A two-helix minibinder against a MobC family protein

The starting design was a 72-residue minibinder of two helices, set against a MobC family plasmid mobilization relaxosome protein from Pseudomonadota. Its first helix lay along two target helices, while its second ran back beside one of them. Nothing was tested at the bench; all structures and effects on binding are computed.

Target: MRTKKTKYLKLRVSDQEYDSVHEKAVLAGCTVSEYVRSSLKRTRTWTLSDQEIVKAYIREIARIGNNLNQTARWVNTYKSRADAAQVISHLISIERLLQQLLLQQTSKKAARC

Starting design: SRKENLKKMYELILKLIEVIAKMISILEEMLEEVSEDDEEEKEKIKKNLKNLKEDYESSKKFAEKLKKKIEQ

Predicted starting complex, target first:
């Protein structure tokens, strides 16, 4: 489905804001307009508040998962507690789901803009 | 959808909380079993317990915030 672009959005930005968006558009291999348009699509899918909450959870889950993994491996390997092996198994499952959610947050399937 | 993604995150955090609680229980048993003379081992277990309990509380706070978002 192709739509004609018949409207303009006008806003003033600081020099730093412009440089940041321009640099990101170059890295993405697209125009500033294409980069902004893509960013608006992501914003419309999730509210800004929802996106920040999800990002915070991903960071927190990853930190906690690393700490749990280190502790569980210490207990399972060096203290010979077999019940810690079940914790490791659950952590593997959690980490897989976290990676799937992270991919949804940080990358699109398609090529750069 | 965004609600489905939030629900998946909520289920994930609930599972993580359960796993943290299991690890806390394991370490509490270890602390009861450790030799009274092995202060180095006791301190290592206590440090890990402190960290796990902090992570448990932090995870519960995140779960509460996420549940409120889902129900709005």
């Amino acid at each position: 489905m192709r739509t004609k672009k018949t409207k303009y959005l006008k806003l003033r930005v600081s020099d730093q804001e412009y440089d940041s968006v321009h640099e990101k558009a170059v890295l993405a291999g697209c125009t500033v307009s294409e980069y902004v348009r893509s960013s608006l699509k992501r914003t419309r899918t999730w509210t800004l508040s929802d996106q920040e909450i999800v990002k915070a959870y991903i960071r927190e889950i990853a930190r906690i998962g690393n700490n749990l993994n280190q502790t569980a491996r210490w207990v399972n390997t060096y203290k010979s507690r077999a019940d810690a092996a079940q914790v490791i198994s659950h952590l593997i499952s959690i980490e897989r789901l976290l990676q799937q959610l992270l991919l949804q947050q940080t990358s699109k399937k398609a090529a750069r803009c | 959808s965004r609600k489905e993604n939030l629900k998946k995150m909520y289920e994930l955090i609930l599972k993580l909380i359960e796993v943290i609680a299991k690890m806390i229980s394991i370490l509490e048993e270890m602390l009861e079993e450790v030799s009274e003379d092995d202060e180095e081992e006791k301190e290592k277990i206590k440090k890990n317990l402190k960290n796990l309990k902090e992570d448990y509380e932090s995870s519960k706070k995140f779960a509460e915030k996420l549940k409120k978002k889902i129900e709005q």

The first helix presented L12, L16, V19, I20 and M23 to a nonpolar stretch that included target I61, I64, L68, V87 and I94. Salt bridges linked the binder to target D50, R63, K79 and R81. Each variant was built on, and compared with, the best design so far, the working design.

The first variant, F to M at position 62, was predicted to improve binding. On the second helix, methionine met target Y57 and E60 just as phenylalanine had, and binder D55 gained a hydrogen bond to target N67. A flexible chain may fit here more easily than a ring. This became the working design.

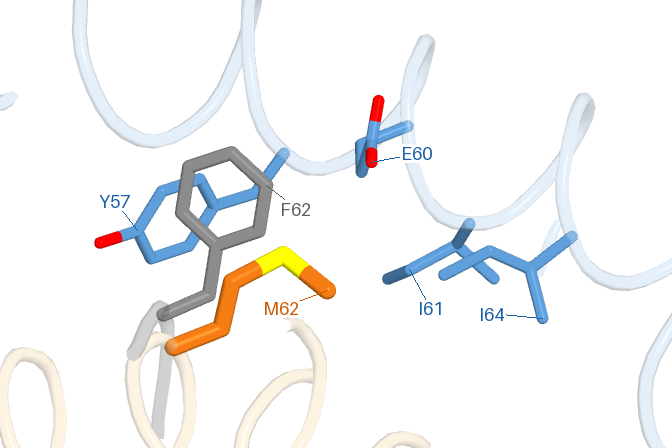
F to M at position 62 beside target Y57 and E60, with the old side chain gray, the new one orange and target residues blue. Dashes in these pictures mark polar contacts in a single prediction; the text counts only contacts that most of the models share.

Combining K to Y at position 22 with M to Y at position 62 reduced predicted binding. Y22 reached target D83 but lost the lysine's hydrogen bond to target Q86. Y62 kept methionine's partners; a ring may again have fitted less well, though either mutation could be responsible.

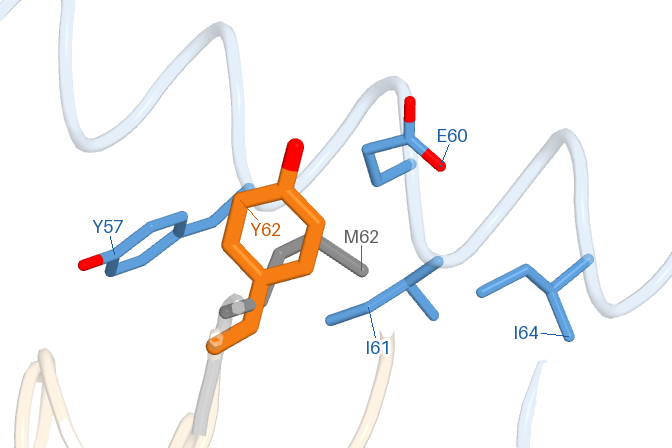
M to Y at position 62, near target Y57 and E60.

On its own, M to F at position 23 was predicted to impair binding. Methionine had nestled among target L68, T71, A72, V75 and V87. The ring lost V75, and binder N48 and L52 lost their contacts with target T71 and L68, suggesting that the rigid side chain disturbed the fit of both binder helices.

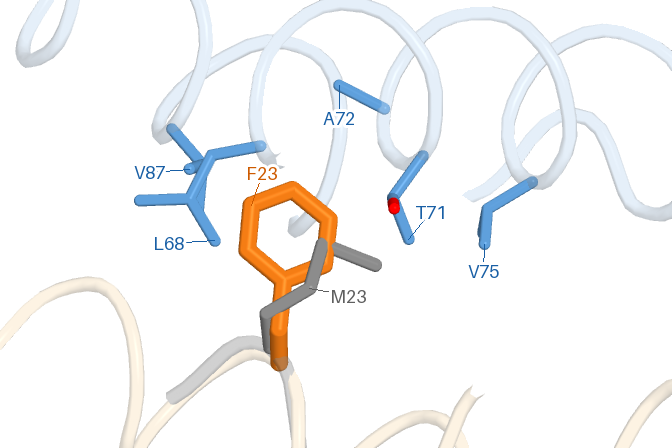
M to F at position 23, among target L68, T71, A72, V75 and V87.

With I to D at position 13 and L to A at position 52, predicted binding was essentially unchanged. The old side chains had touched target I61 and L68 respectively, and neither replacement made a steady contact. Those contacts were apparently dispensable, but with no gain the variant was set aside.

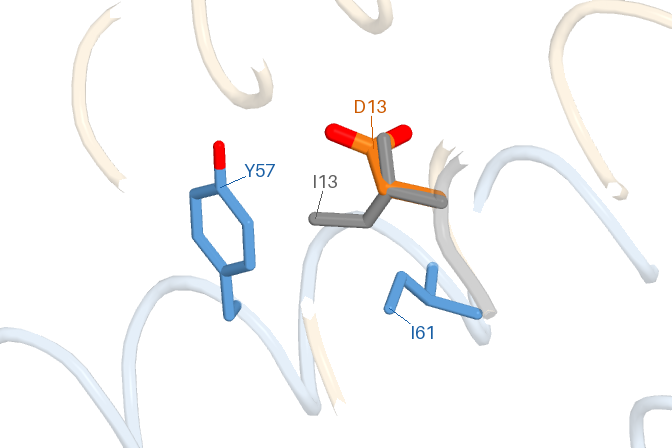
I to D at position 13, near target Y57 and I61.

Predicted affinity decreased with M to Q at position 9 and L to I at position 66. Glutamine left target V54, Y57 and I58 for L102 and a hydrogen bond to Q105, keeping only L101, while I66 fell away from target Y57. The two effects could not be separated.

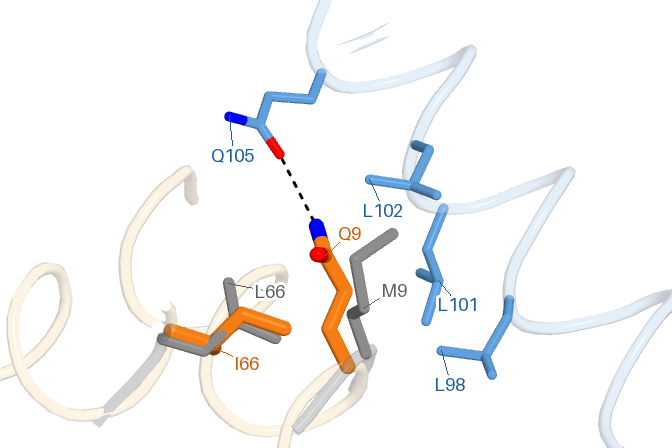
M to Q at position 9 and L to I at position 66, with the old binder laid onto the new pose near target L101, L102 and Q105.

The pairing of L to F at position 12 and K to W at position 61 was predicted to destabilize the complex. Leucine had bridged both target helices, whereas phenylalanine kept target L97 and L98 but lost I61 and I94. Binder W61 gained a firmer contact with target Y57, which evidently did not compensate.

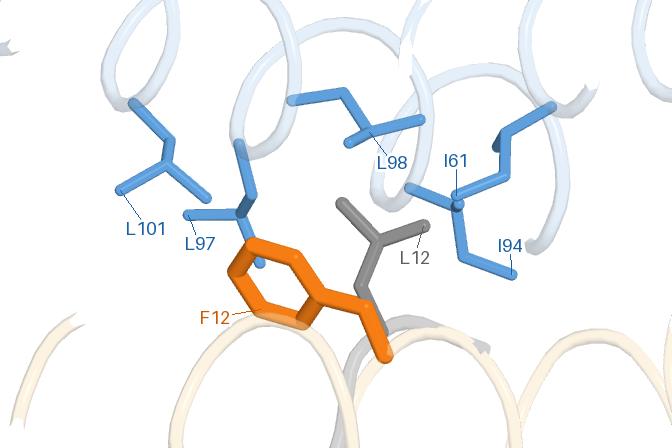
L to F at position 12, among target I61, I94, L97 and L98.

V to T at position 19 was predicted to be harmless, though no improvement. Threonine, close to valine in shape, retained target V87 and L91 and gave up H90, so the site seemed to tolerate a hydroxyl.

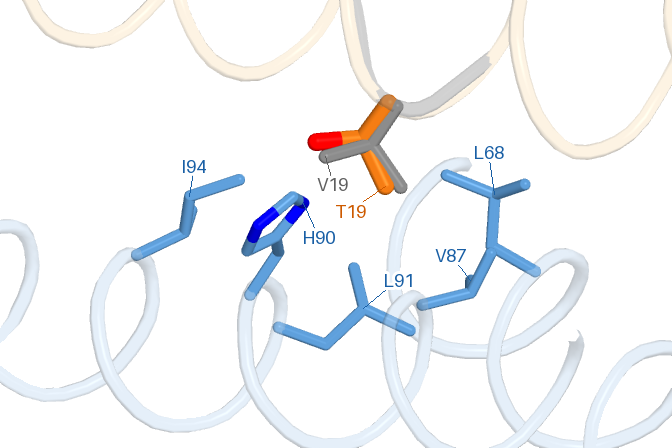
V to T at position 19, near target V87, H90 and L91.

Together, I to K at position 26 and K to L at position 69 were predicted to be harmful. Isoleucine had rested against target R81 and D83; lysine only grazed that region, and binder E29 lost its salt bridge to R81. At the far end, L69 gave up a salt bridge to target D50.

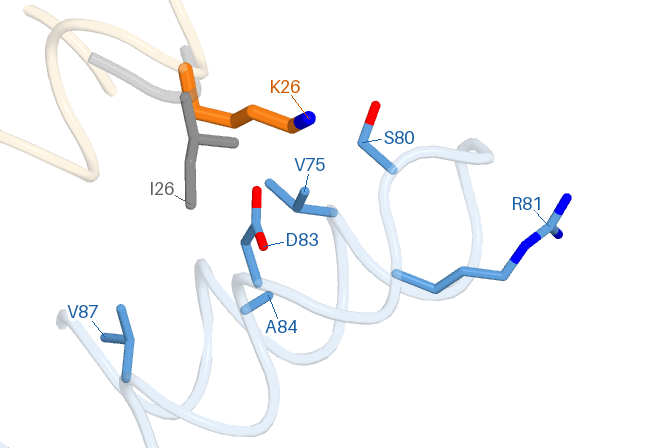
I to K at position 26, near target S80, R81 and D83.

I to E at position 26, with K to I at position 65, also lowered predicted affinity. Glutamate paired with target R81 but sat near the like charge of D83, and I65 settled against target Y57. Beside such mixed charges, a nonpolar residue at 26 may be the easier fit, although neither substitution there was tried alone.

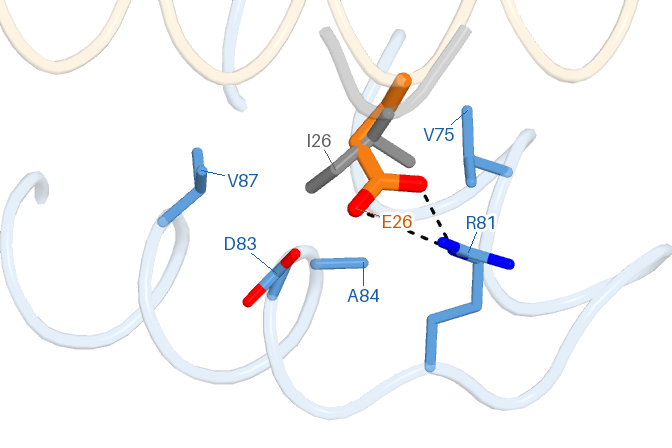
I to E at position 26, near target R81 and D83.

A variant carrying R to L at position 2 and D to I at position 55 was predicted to impair binding. L2 still touched target W46. I55 kept target I64 but forfeited the salt bridge to R63 and the hydrogen bond to N67, and binder L12, L16 and I20 each lost contact with target I61 or I64. The polar links plausibly helped seat the helices.

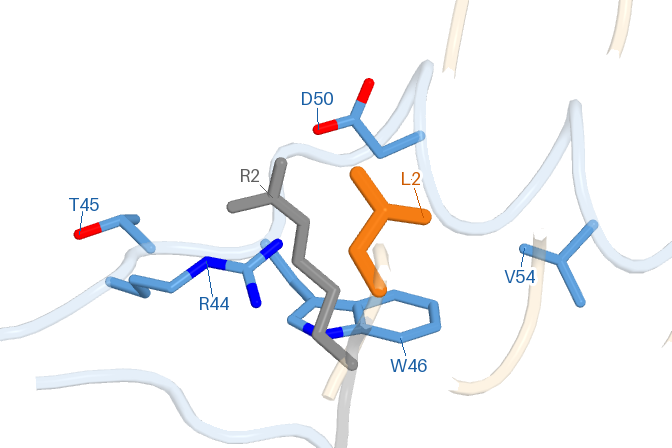
R to L at position 2, beside target W46.

Predicted binding hardly moved with K to R at position 22 and E to A at position 41. Arginine hydrogen-bonded to target H90 in place of Q86, and alanine traded the salt bridge with target K79 for contact with Y78. That bridge appeared replaceable.

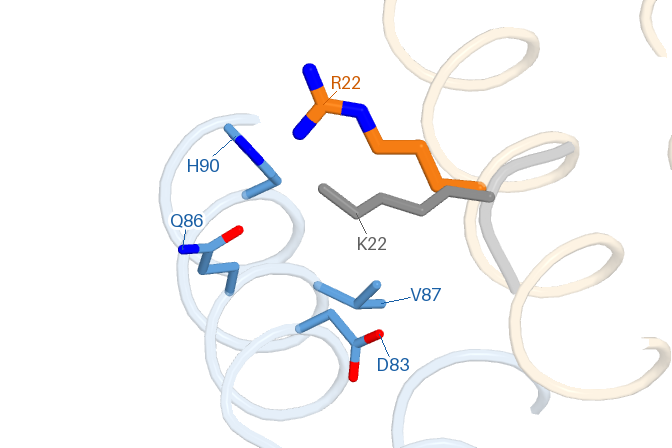
K to R at position 22, near target Q86 and H90.

R to M at position 2 and K to V at position 44 likewise left predicted binding unchanged, and the working design stood. M2 kept target W46 and added Q51, while V44 kept target W74. Neither tryptophan seemed to need a positively charged partner.

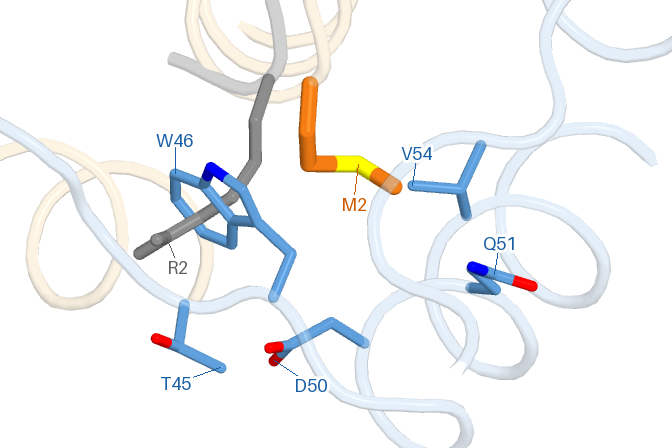
R to M at position 2, near target W46 and Q51.

Predicted affinity increased with N to I at position 5 and E to T at position 41. Asparagine had only brushed the target, whereas isoleucine lay against target W46 and Q104. Threonine exchanged the salt bridge to target K79 for contacts with W74 and Y78. Both ends of the interface thus gained contact with aromatic rings, a likely benefit that cannot be assigned to either mutation. Both were carried into the new working design.

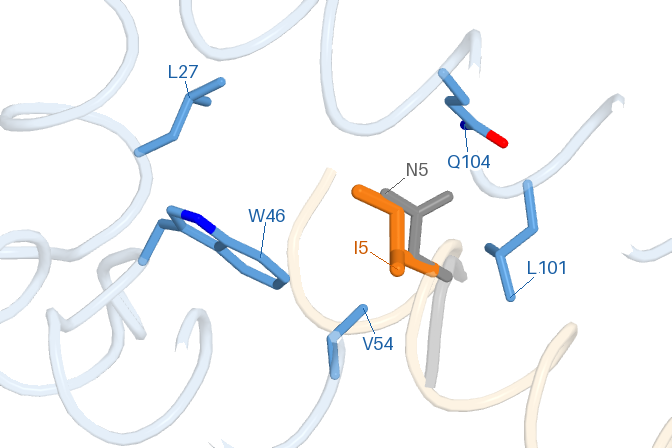
N to I at position 5, near target W46 and Q104.

L to H at position 12 with I to K at position 20 was predicted to destabilize the complex severely. No reliable placement of the binder emerged, so new contacts could not be read. L12 had sat among target I61, I94, L97 and L98, and I20 against target I64 and L68; burying polar or charged groups there would probably be costly.

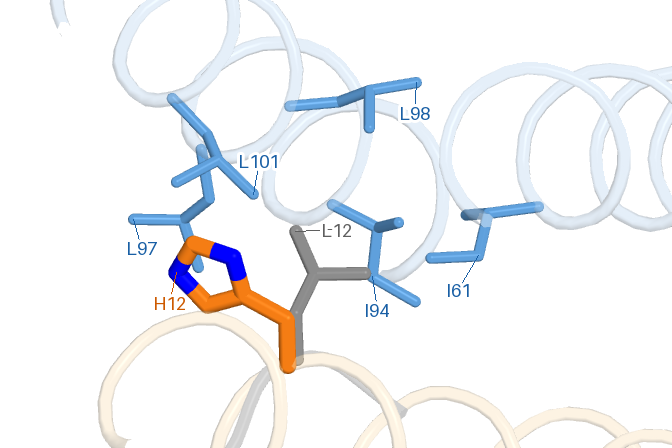
L to H at position 12, with the variant laid onto the earlier design's pose near target I61, I94, L97 and L98.

When K to L at position 8 accompanied M to F at position 23, predicted binding was sharply reduced. L8 lost the lysine's hydrogen bond to target Q104 while touching Q100 and L101. F23 again missed target V75, and binder L27 and N48 lost target T71. The ring, unfavorable earlier by itself, probably contributed.

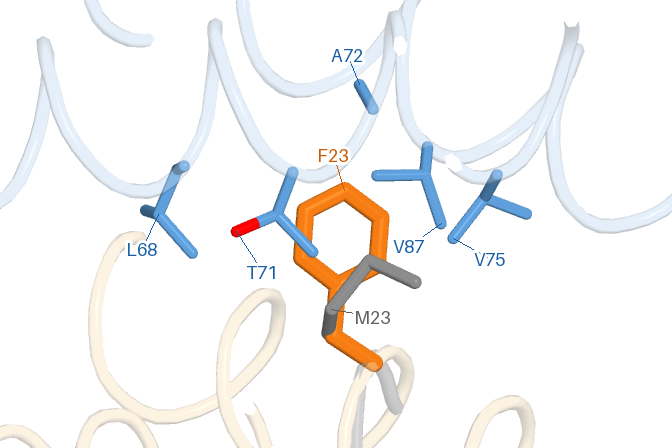
M to F at position 23, near target L68, T71 and V75.

M to A at position 9 had no clear effect on predicted binding and was not kept. Alanine lost target V54, Y57 and I58 and scarcely reached L101, so the contacts do not explain the tolerance. The earlier setback with Q9 and I66 was therefore unlikely to reflect just the loss of methionine's contacts.

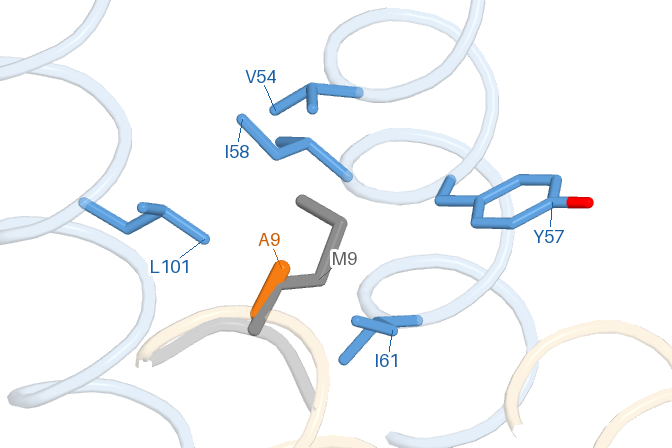
M to A at position 9, near target V54, Y57, I58 and L101.

K to L at position 8, now with V to L at position 34, was predicted to impair binding. L34, in the binder's loop, made closer contact with target Y78, but L8 again lacked the hydrogen bond to target Q104. That shared loss suggested a role for the lysine, without isolating it.

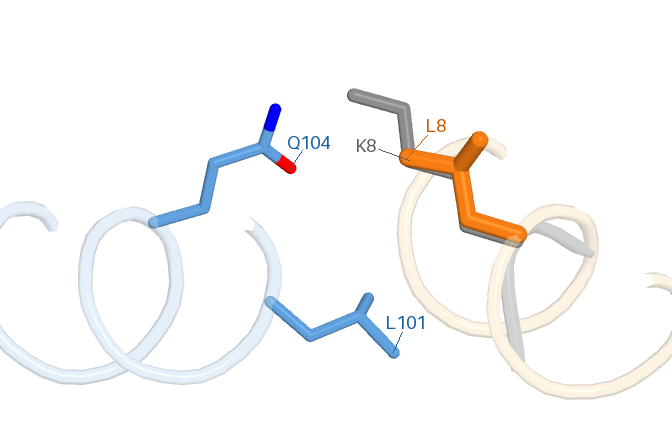
K to L at position 8, beside target L101 and Q104.

N to D at position 51 and K to L at position 69 were predicted to be harmless but no help. D51 just reached target N67, and L69 kept target I53 without the salt bridge to D50. This pointed toward K26 as the likelier problem in the earlier variant containing L69.

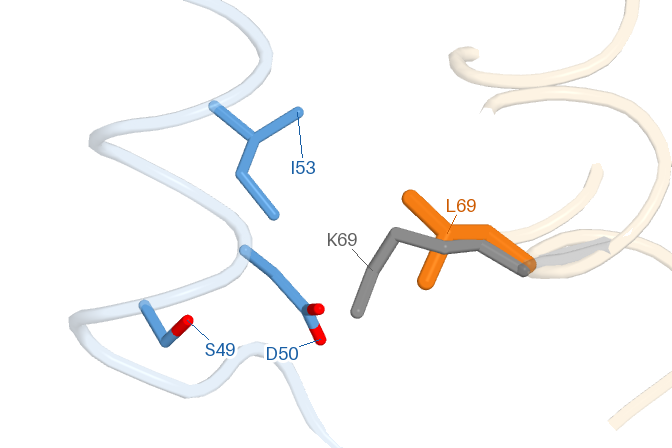
K to L at position 69, near target D50 and I53.

The best design overall carried F to M at position 62, N to I at position 5 and E to T at position 41. Its predicted binding was greatly improved over the start, and its interface was modelled with confidence.

Final design: SRKEILKKMYELILKLIEVIAKMISILEEMLEEVSEDDEETKEKIKKNLKNLKEDYESSKKMAEKLKKKIEQ

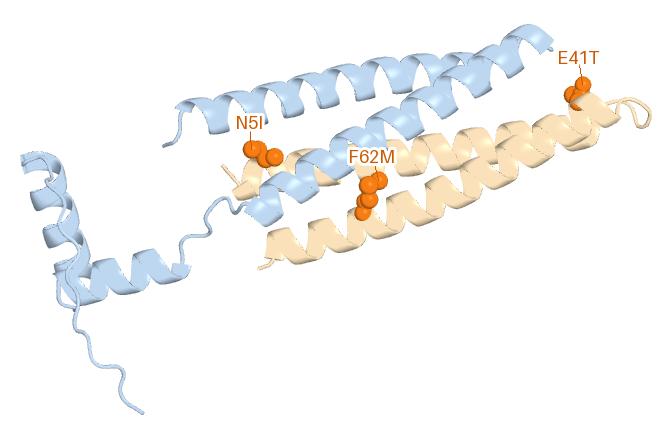
The final complex, with the target pale blue, the binder pale orange and the side chains that differ from the start as orange spheres.

For this target, the predictions favor an aliphatic core on the binder's first helix: L12, L16 and I20 against target I61, I64, L68 and I94, with flexible M23 reaching target V75. They favor methionine at binder position 62, isoleucine at 26, and the combination of I5 and T41 against target W46, W74 and Y78. Binder K8 and D55 seem worth keeping for their polar links to target Q104 and R63, though that evidence came from paired mutations. Binder positions 9, 13, 19, 52 and 69 tolerated the particular alanine, polar or leucine replacements that left predicted binding unchanged. The predictions argue against phenylalanine at 23 and, less directly, against rings at 12 or 62, a charge at 26, and polar or charged side chains together at 12 and 20.